Biochemist: Which surface of the pyocin activator protein PrtN does this antibody Fv cover?

Target: MALNINDFLWANYGPIMDSKAICKILHYPTVTALKMARSRGSLPFSPVTIEHRRGVFAMTNEIVEVLERIERERKLTTVSQKRRTEDTLA

Starting design: VH: DVQLQESGPSLVKPSQTLSLTCSVTGDSISNQAWSWIRKFPGNRLEYMGYVTTEDFALYNPSLKSRISITRDTSKNQYYLDLNSVTTEDTATYYCANMQGEYWGQGTLVTVSA VL: DIVLTQSPATLSVTPGNSVSLSCRASQSISSNLHWYQQKSHESPRLLIKYASTLMSGIPSRFSGSGSGTDFTLSINSVETEDFGMYFCQQMRSPHLTFGGGTKLEIK

Backbone model:
């Protein structure tokens, strides 16, 4: 696969991603925004805690699944837009 | 060509701190996460911990109060400090990238009075 | 902690024969398992990543299979340079762990 999300994330972050990594990869503007999303229950992953450490953490494999789900949904939306365009041209 | 080289003492006395350096050439250490692994007599491998591109480090729970893994991107090096060593810490120590693709040659550290 | 149990502990084989090495995980790790070879006085060498992906430069006589809890490294037509230790490593949990190893030796 030309894009290997699993290899990329594990190479950079290992098995667990900290708040800074999560914000960078999932495009949260700040760690505060990420914490607010956790408080509201709106994170697309199940956050984990590390004993004696502050912040939001995630299993890297779960972030991989989030990114793969987003990519699948993008492809389905693109196919639907193509089908509607073709219907219009017919 | 990524290459890793461990350096540090080969003999450390009990209760002292074991300090090792991994020197990396062929790529910047800022481009991926890096690990320390050790192999005990009897061929048992133990993953000690890692440090990420965001300077997040996570350690084997059995070592967490004694271990520190840090890096210096300006020297392209990362480090292992293991405090309060005992003879049970005698092992060959390896540095490696997170994915296990590149390993140093290993350095034997003996802990002996 | 995820425990990886490798069997057999020692496997004696005549060159030219094929072998399979087992790694079993105490809980599902999907396909998050790597296989390493370590010959005497050498560093570990990554053979297989993610259960079945053969690393560049590794002979095609090596292959990996399995997912979940049961994993196998197969060596078709063992050669003399293949003797040594083989380790599996899980990449699922933050506390990365290795199996106890299988020693592959000449019969």
């Amino acid at each position: 696969m030309a894009l290997n999300i699993n290899d990329f994330l594990w190479a950079n972050y290992g098995p667990i991603m900290d708040s800074k990594a999560i914000c960078k990869i999932l495009h949260y503007p700040t760690v505060t925004a990420l914490k607010m999303a956790r408080s509201r229950g709106s994170l697309p992953f199940s956050p984990v805690t590390i004993e004696h450490r502050r912040g939001v953490f995630a299993m890297t494999n779960e972030i991989v699944e989030v990114l793969e789900r987003i990519e699948r949904e993008r492809k389905l939306t693109t196919v639907s837009q193509k089908r509607r365009t073709e219907d219009t041209l017919a | 060509d990524v290459q890793l080289q461990e350096s540090g003492p080969s003999l450390v006395k009990p209760s002292q701190t074991l300090s090792l350096t991994c020197s990396v050439t062929g790529d910047s250490i800022s481009n991926q996460a890096w690990s320390w692994i050790r192999k005990f007599p009897g061929n048992r491998l133990e993953y000690m911990g890692y440090v990420t591109t965001e300077d997040f480090a996570l350690y084997n729970p059995s070592l967490k109060s004694r271990i520190s893994i840090t890096r210096d991107t300006s020297k392209n090096q990362y480090y292992l400090d293991l405090n309060s060593v005992t003879t049970e810490d005698t092992a060959t120590y390896y540095c490696a990238n997170m994915q296990g693709e590149y390993w140093g040659q290993g350095t034997l550290v003996t802990v002996s009075a | 902690d995820i425990v990886l149990t490798q069997s057999p502990a020692t496997l004696s084989v005549t060159p030219g024969n094929s072998v399979s090495l087992s790694c079993r995980a105490s809980q599902s790790i999907s396909s998050n398992l790597h296989w390493y070879q370590q010959k005497s006085h050498e560093s570990p060498r990554l053979l297989i990543k993610y259960a079945s992906t053969l690393m560049s430069g590794i002979p095609s006589r090596f292959s990996g299979s399995g997912s979940g809890t049961d994993f196998t490294l197969s060596i078709n037509s063992v050669e003399t340079e293949d003797f040594g230790m083989y380790f599996c490593q899980q990449m699922r949990s933050p506390h990365l762990t290795f199996g106890g190893g299988t020693k592959l030796e000449i019969k």

Structural biologist: Mainly the target's helix from Asn6 to Tyr13 and the following loop, flanked by Lys24, Ile50, Arg53 and Met59. Numbering runs sequentially along each chain. All structures and binding effects here are computed predictions, not experimental findings.

Biochemist: Can heavy Phe56→Thr out-bind the starting design?

Structural biologist: No, it is predicted to fall far short. The ring lies against the target's Ile16, Asp18, Ile50 and Phe57, and threonine is probably too small to cover that largely hydrophobic patch. No reliable pose emerges.

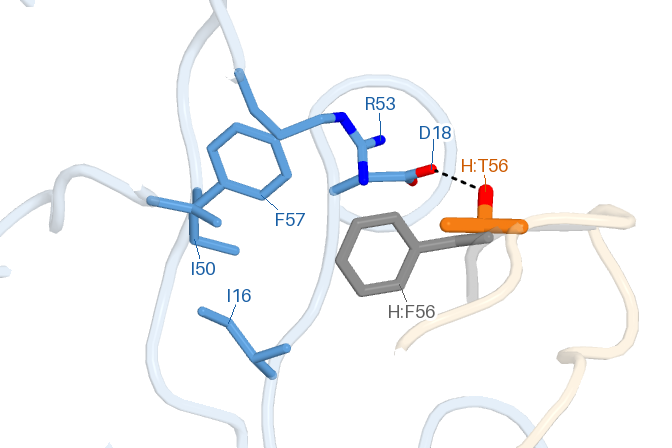
Heavy Phe56→Thr near target Ile16, Ile50 and Phe57, with the old side chain gray, the new one orange and target residues blue. Only one of the repeated predictions is pictured each time, with dashes for its possible hydrogen bonds; the text goes by what most predictions agree on, which may be fewer bonds.

Biochemist: Is heavy Glu54→Asp/light Asn32→His harmful or helpful?

Structural biologist: Helpful, by prediction, so this becomes the working design. The shorter aspartate keeps the salt bridge to target Lys24, though it nears the like-charged Asp18. Histidine hydrogen-bonds to target Asn61, which asparagine only grazed, while light Tyr50 loses its bond to target Asp7. Either edit could explain the gain.

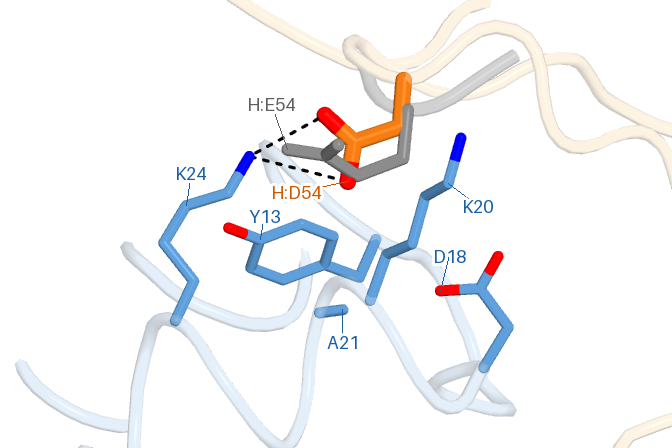
Heavy Glu54→Asp near target Asp18, Lys20 and Lys24.

Biochemist: Does heavy Tyr50→Asp/Leu58→His favour binding?

Structural biologist: The model strongly disfavours it and finds no dependable pose. Tyrosine covers target Gly14 and Pro15, and leucine meets Ile50. Polar replacements plausibly suit these nonpolar surfaces poorly.

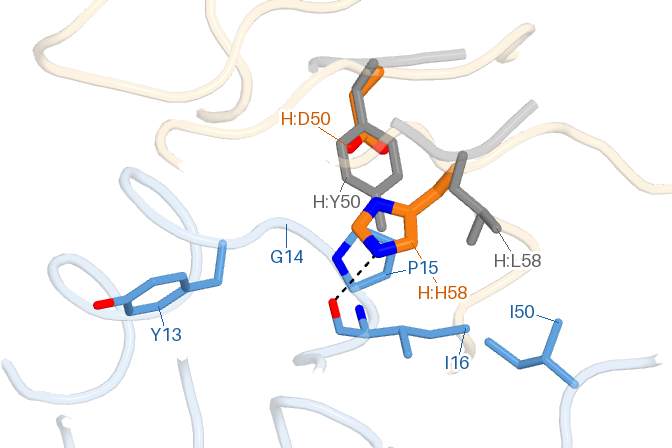
Heavy Tyr50→Asp/Leu58→His near target Gly14, Pro15 and Ile50.

Biochemist: Which way does binding move with heavy Asp54→Glu/light Lys49→Ile/Tyr50→Val/Leu96→Ile?

Structural biologist: Sharply downward in the prediction, leaving the pose uncertain. The hydrophobic replacements cannot make light Lys49's salt bridge to target Asp7 or light Tyr50's hydrogen bond to Asn6. The side chains meeting target Lys24 and Pro15 change too, so no single cause stands out.

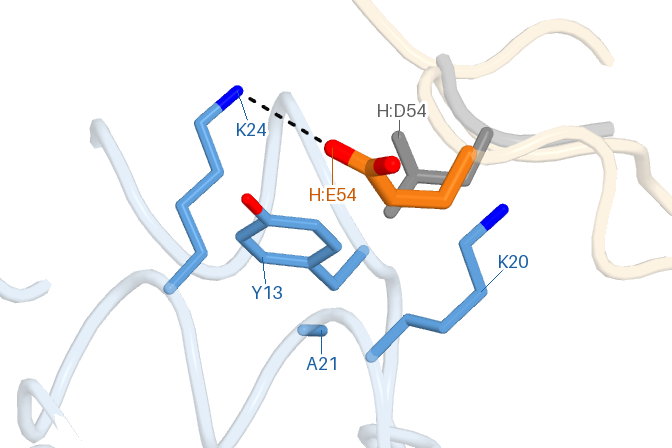
Heavy Asp54→Glu near target Lys20, Ala21 and Lys24.

Biochemist: Can light Arg92→Lys/Pro94→Met beat the working design?

Structural biologist: Yes, it is predicted to, and both edits carry forward. Proline touched target Pro15 and Met59, whereas the longer, flexible methionine reaches Ile16, Ile50 and Met59. Lysine, like arginine, only brushes the target, and light His32 loses its bond to Asn61. The hydrophobic reach is the likelier cause, though it isn't isolated.

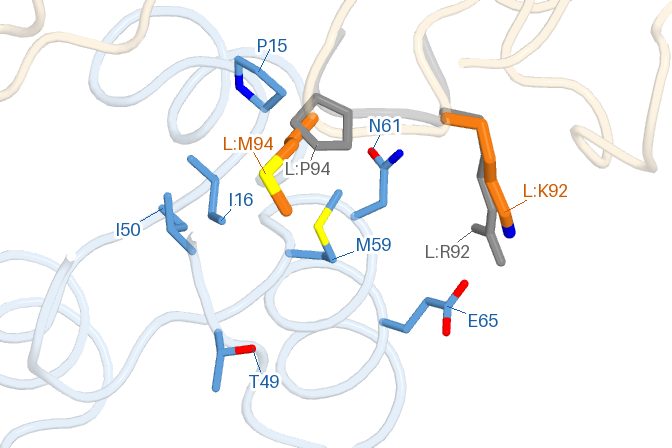
Light Arg92→Lys/Pro94→Met near target Ile16, Ile50, Met59 and Asn61.

Biochemist: Does heavy Tyr50→Phe/Phe56→Ile hurt or help?

Structural biologist: It hurts badly in the model. Isoleucine meets target Ile50 and Arg53 instead of Ile16, Asp18 and Phe57, while the new phenylalanine trades Gly14 for Ile16. The binder shifts, breaking heavy Ala33's backbone bond to target Ala11. Together with the threonine result, this suggests heavy 56 needs its ring.

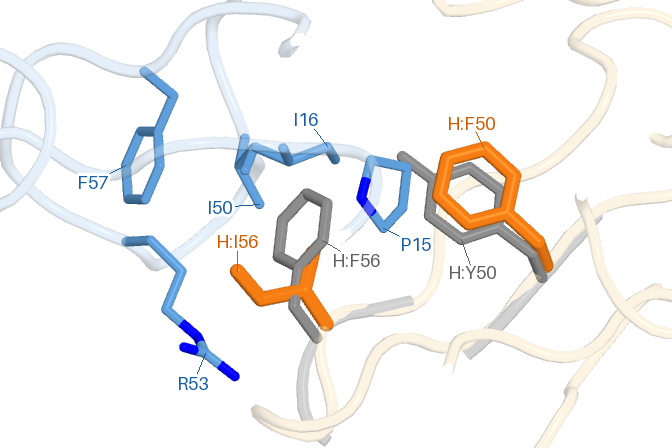
Heavy Tyr50→Phe/Phe56→Ile near target Pro15, Ile16, Ile50 and Arg53, with the old binder laid onto the new pose.

Biochemist: Is binding favoured by heavy Asp54→Glu/Ala57→Thr/Leu58→Phe/light His32→Pro?

Structural biologist: It is predicted to be heavily disfavoured. The salt bridge to target Lys24 and backbone bond to Arg53 survive. But phenylalanine gives up leucine's contact with Ile50, and proline leaves Asn61 for Trp10. Heavy Met98 also loses target Trp10 and Pro15, and light Met91 its backbone bond to Asn61, so the damage may be shared.

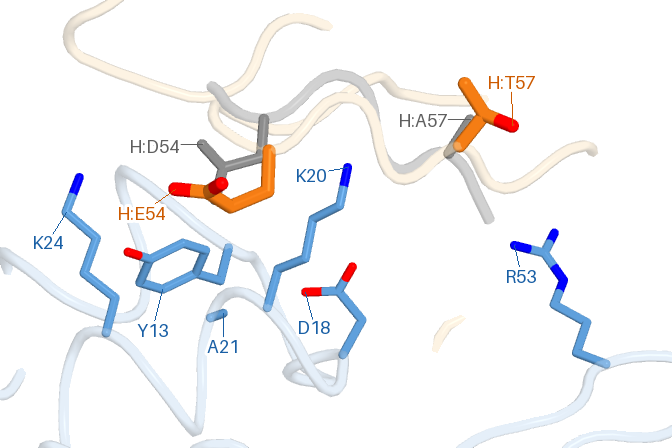
Heavy Asp54→Glu/Ala57→Thr near target Lys20, Lys24 and Arg53.

Biochemist: Where does light His95→Tyr take binding?

Structural biologist: Upward, the model says, and it joins the working design. Histidine has no lasting target contact, and tyrosine only skims Ile50, which hardly explains the gain.

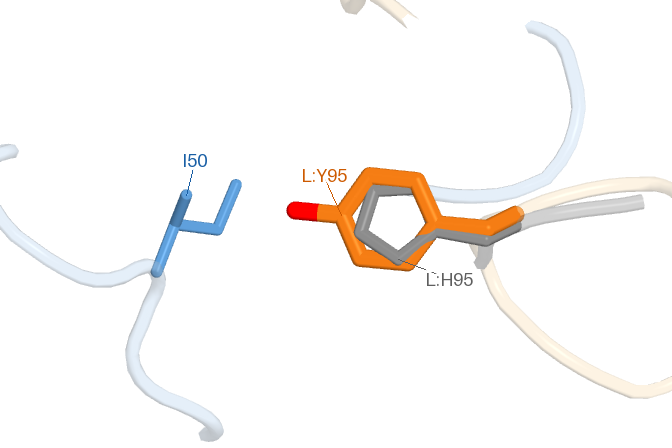
Light His95→Tyr near target Ile50.

Biochemist: Can light Ser31→Lys outdo that design?

Structural biologist: No, the prediction is roughly a tie, so serine stays. Neither side chain steadily contacts the target, so the added charge apparently finds no partner.

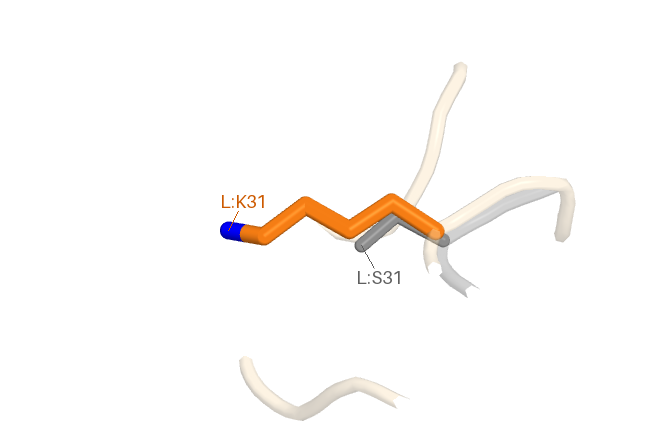
Light Ser31→Lys, with no target residue close enough to draw.

Biochemist: Is heavy Tyr50→Phe/Thr52→Asp/Ala57→Thr/light Ser30→Gly harmful or helpful?

Structural biologist: Helpful in the model, and all four carry forward. Phenylalanine keeps target Pro15 but drops Gly14. Aspartate keeps Tyr13, though close to Asp18's like charge. Threonine retains the backbone bond to Arg53, light 30 stays off the target, and light Leu96 loses Trp10. These contacts don't account for the improvement.

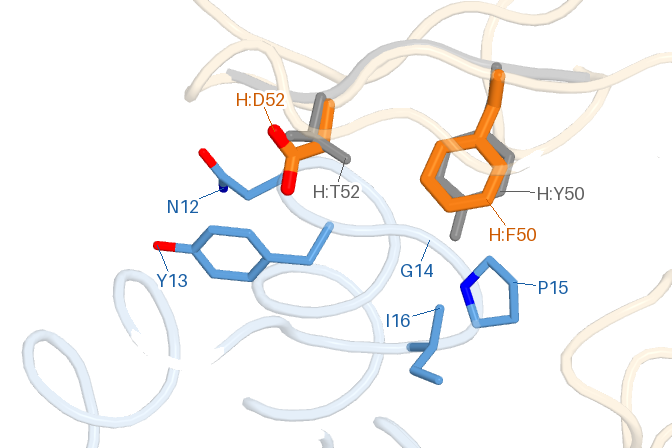
Heavy Tyr50→Phe/Thr52→Asp near target Tyr13, Gly14 and Pro15.

Biochemist: Does heavy Phe50→Glu/Thr53→Val/Thr57→Lys/Met98→Ser favour binding or disfavour it?

Structural biologist: It strongly disfavours predicted binding. Glutamate puts a charge against target Pro15, and serine gives up most of methionine's contact with Trp10, Gly14 and Pro15. Valine keeps the backbone pairing with Asn12 but lacks threonine's hydroxyl for the additional bond. Lysine preserves the backbone bond to Arg53. Any of these edits could contribute.

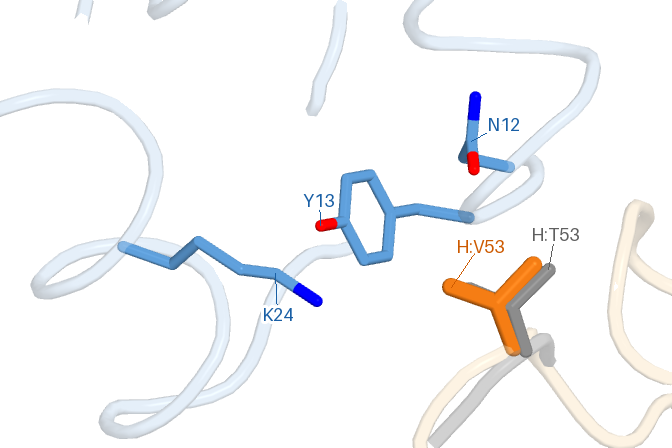
Heavy Thr53→Val near target Asn12, Tyr13 and Lys24.

Biochemist: Which direction does binding go with heavy Phe50→Tyr/Thr53→Gln?

Structural biologist: Downward, as modelled. Tyrosine gains hydrogen bonds to the backbone of target Tyr13 and Ile16, but glutamine loses threonine's additional bond to Asn12, and heavy Phe56 leaves target Arg53. New hydrogen bonds need not repay those lost, since burying polar groups costs their bonds to water.

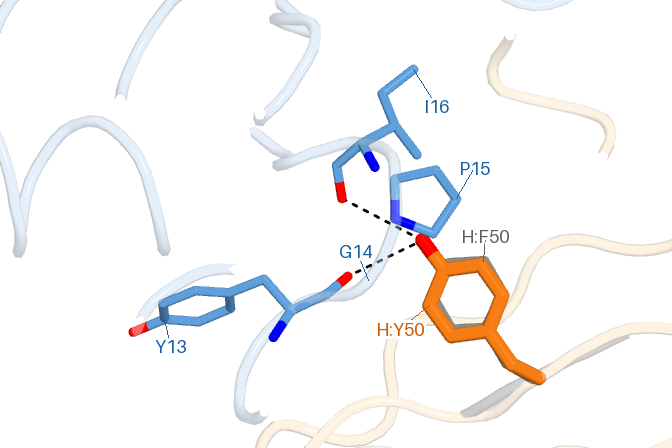
Heavy Phe50→Tyr near target Tyr13, Pro15 and Ile16.

Biochemist: Can heavy Phe50→Trp/light Tyr50→Phe out-bind the working design?

Structural biologist: No, it is expected to fall short. Tryptophan adds target Ile16 to Pro15, but light 50, without its hydroxyl, merely rests against Asn6. Elsewhere, hydrogen bonds come and go, and heavy Met98 loses target Trp10. Either the extra bulk or the missing hydroxyl could be responsible.

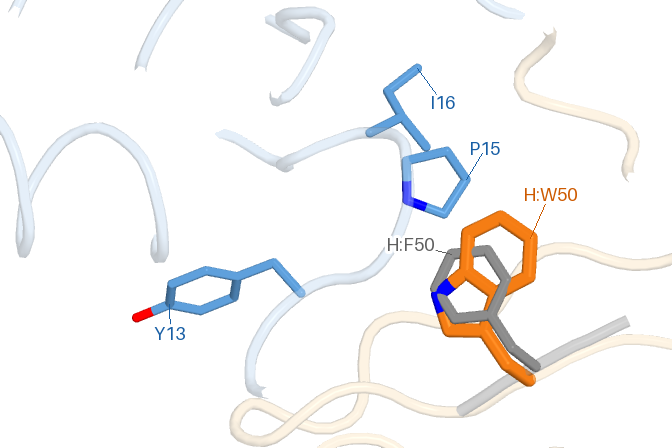
Heavy Phe50→Trp near target Tyr13, Pro15 and Ile16.

Biochemist: Does heavy Ala33→Pro harm or help the complex?

Structural biologist: The predicted harm is large, with no trustworthy pose. Alanine makes a backbone-to-backbone hydrogen bond with target Ala11. Proline has no amide hydrogen and constrains the loop, so it probably disrupts that pairing.

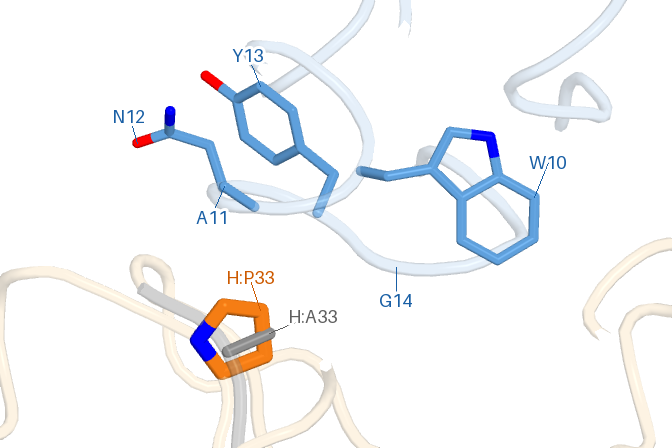
Heavy Ala33→Pro near target Trp10, Ala11 and Asn12.

Biochemist: Is heavy Met98→His favourable for binding?

Structural biologist: It is predicted to be very unfavourable, and the model cannot place the binder with confidence. Methionine fits against target Trp10, Gly14 and Pro15, where a rigid, polar ring presumably fits poorly.

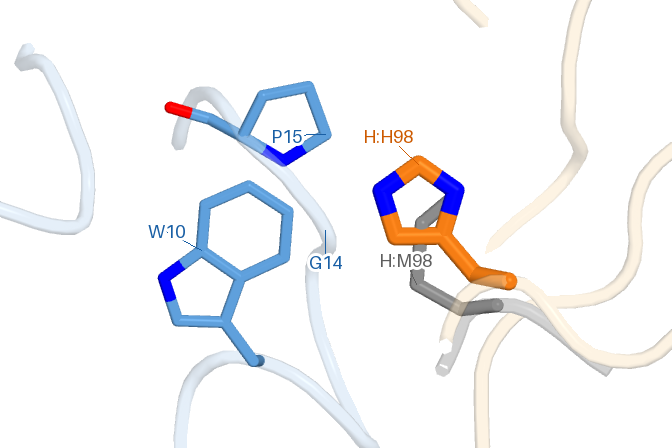
Heavy Met98→His near target Trp10, Gly14 and Pro15, with the variant laid onto the earlier design's pose.

Biochemist: Which candidate comes out best overall?

Structural biologist: The one with heavy Tyr50→Phe/Thr52→Asp/Glu54→Asp/Ala57→Thr and light Ser30→Gly/Asn32→His/Arg92→Lys/Pro94→Met/His95→Tyr. It is predicted to bind far better than the start, with a confidently modelled interface.

Final design: VH: DVQLQESGPSLVKPSQTLSLTCSVTGDSISNQAWSWIRKFPGNRLEYMGFVDTDDFTLYNPSLKSRISITRDTSKNQYYLDLNSVTTEDTATYYCANMQGEYWGQGTLVTVSA VL: DIVLTQSPATLSVTPGNSVSLSCRASQSIGSHLHWYQQKSHESPRLLIKYASTLMSGIPSRFSGSGSGTDFTLSINSVETEDFGMYFCQQMKSMYLTFGGGTKLEIK

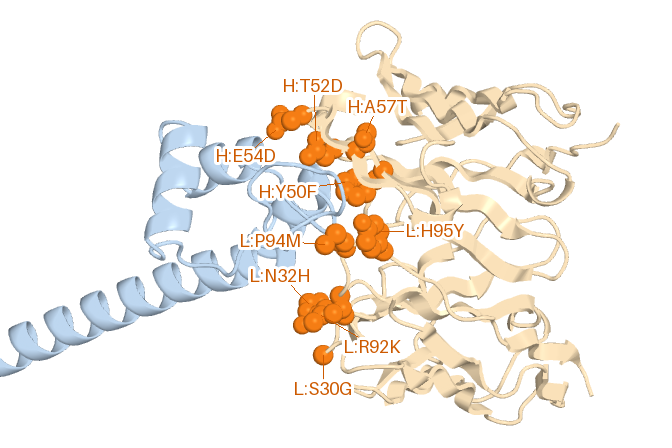
The final complex, with the target pale blue, the binder pale orange and side chains that differ from the start as orange spheres.

Biochemist: So what does this target want from a binder?

Structural biologist: The predictions favour hydrophobic cover ringed by polar anchors. Single edits give the clearest support: heavy Phe56 against target Ile16 and Phe57, heavy Met98 against Trp10 and Pro15, heavy Ala33 pairing with Ala11's backbone, and tyrosine at light 95.

Combined edits suggest phenylalanine at heavy 50 over target Pro15, with heavy Leu58 and light Met94 against Ile50. They also point to heavy Thr53 bonding to target Asn12, heavy Asp54 facing Lys24, light Tyr50 bonding to Asn6, and light His32 beside Asn61.

The predictions argue against losing the ring at heavy 56, putting proline at heavy 33, placing acids at heavy 50, or using polar side chains at heavy 98.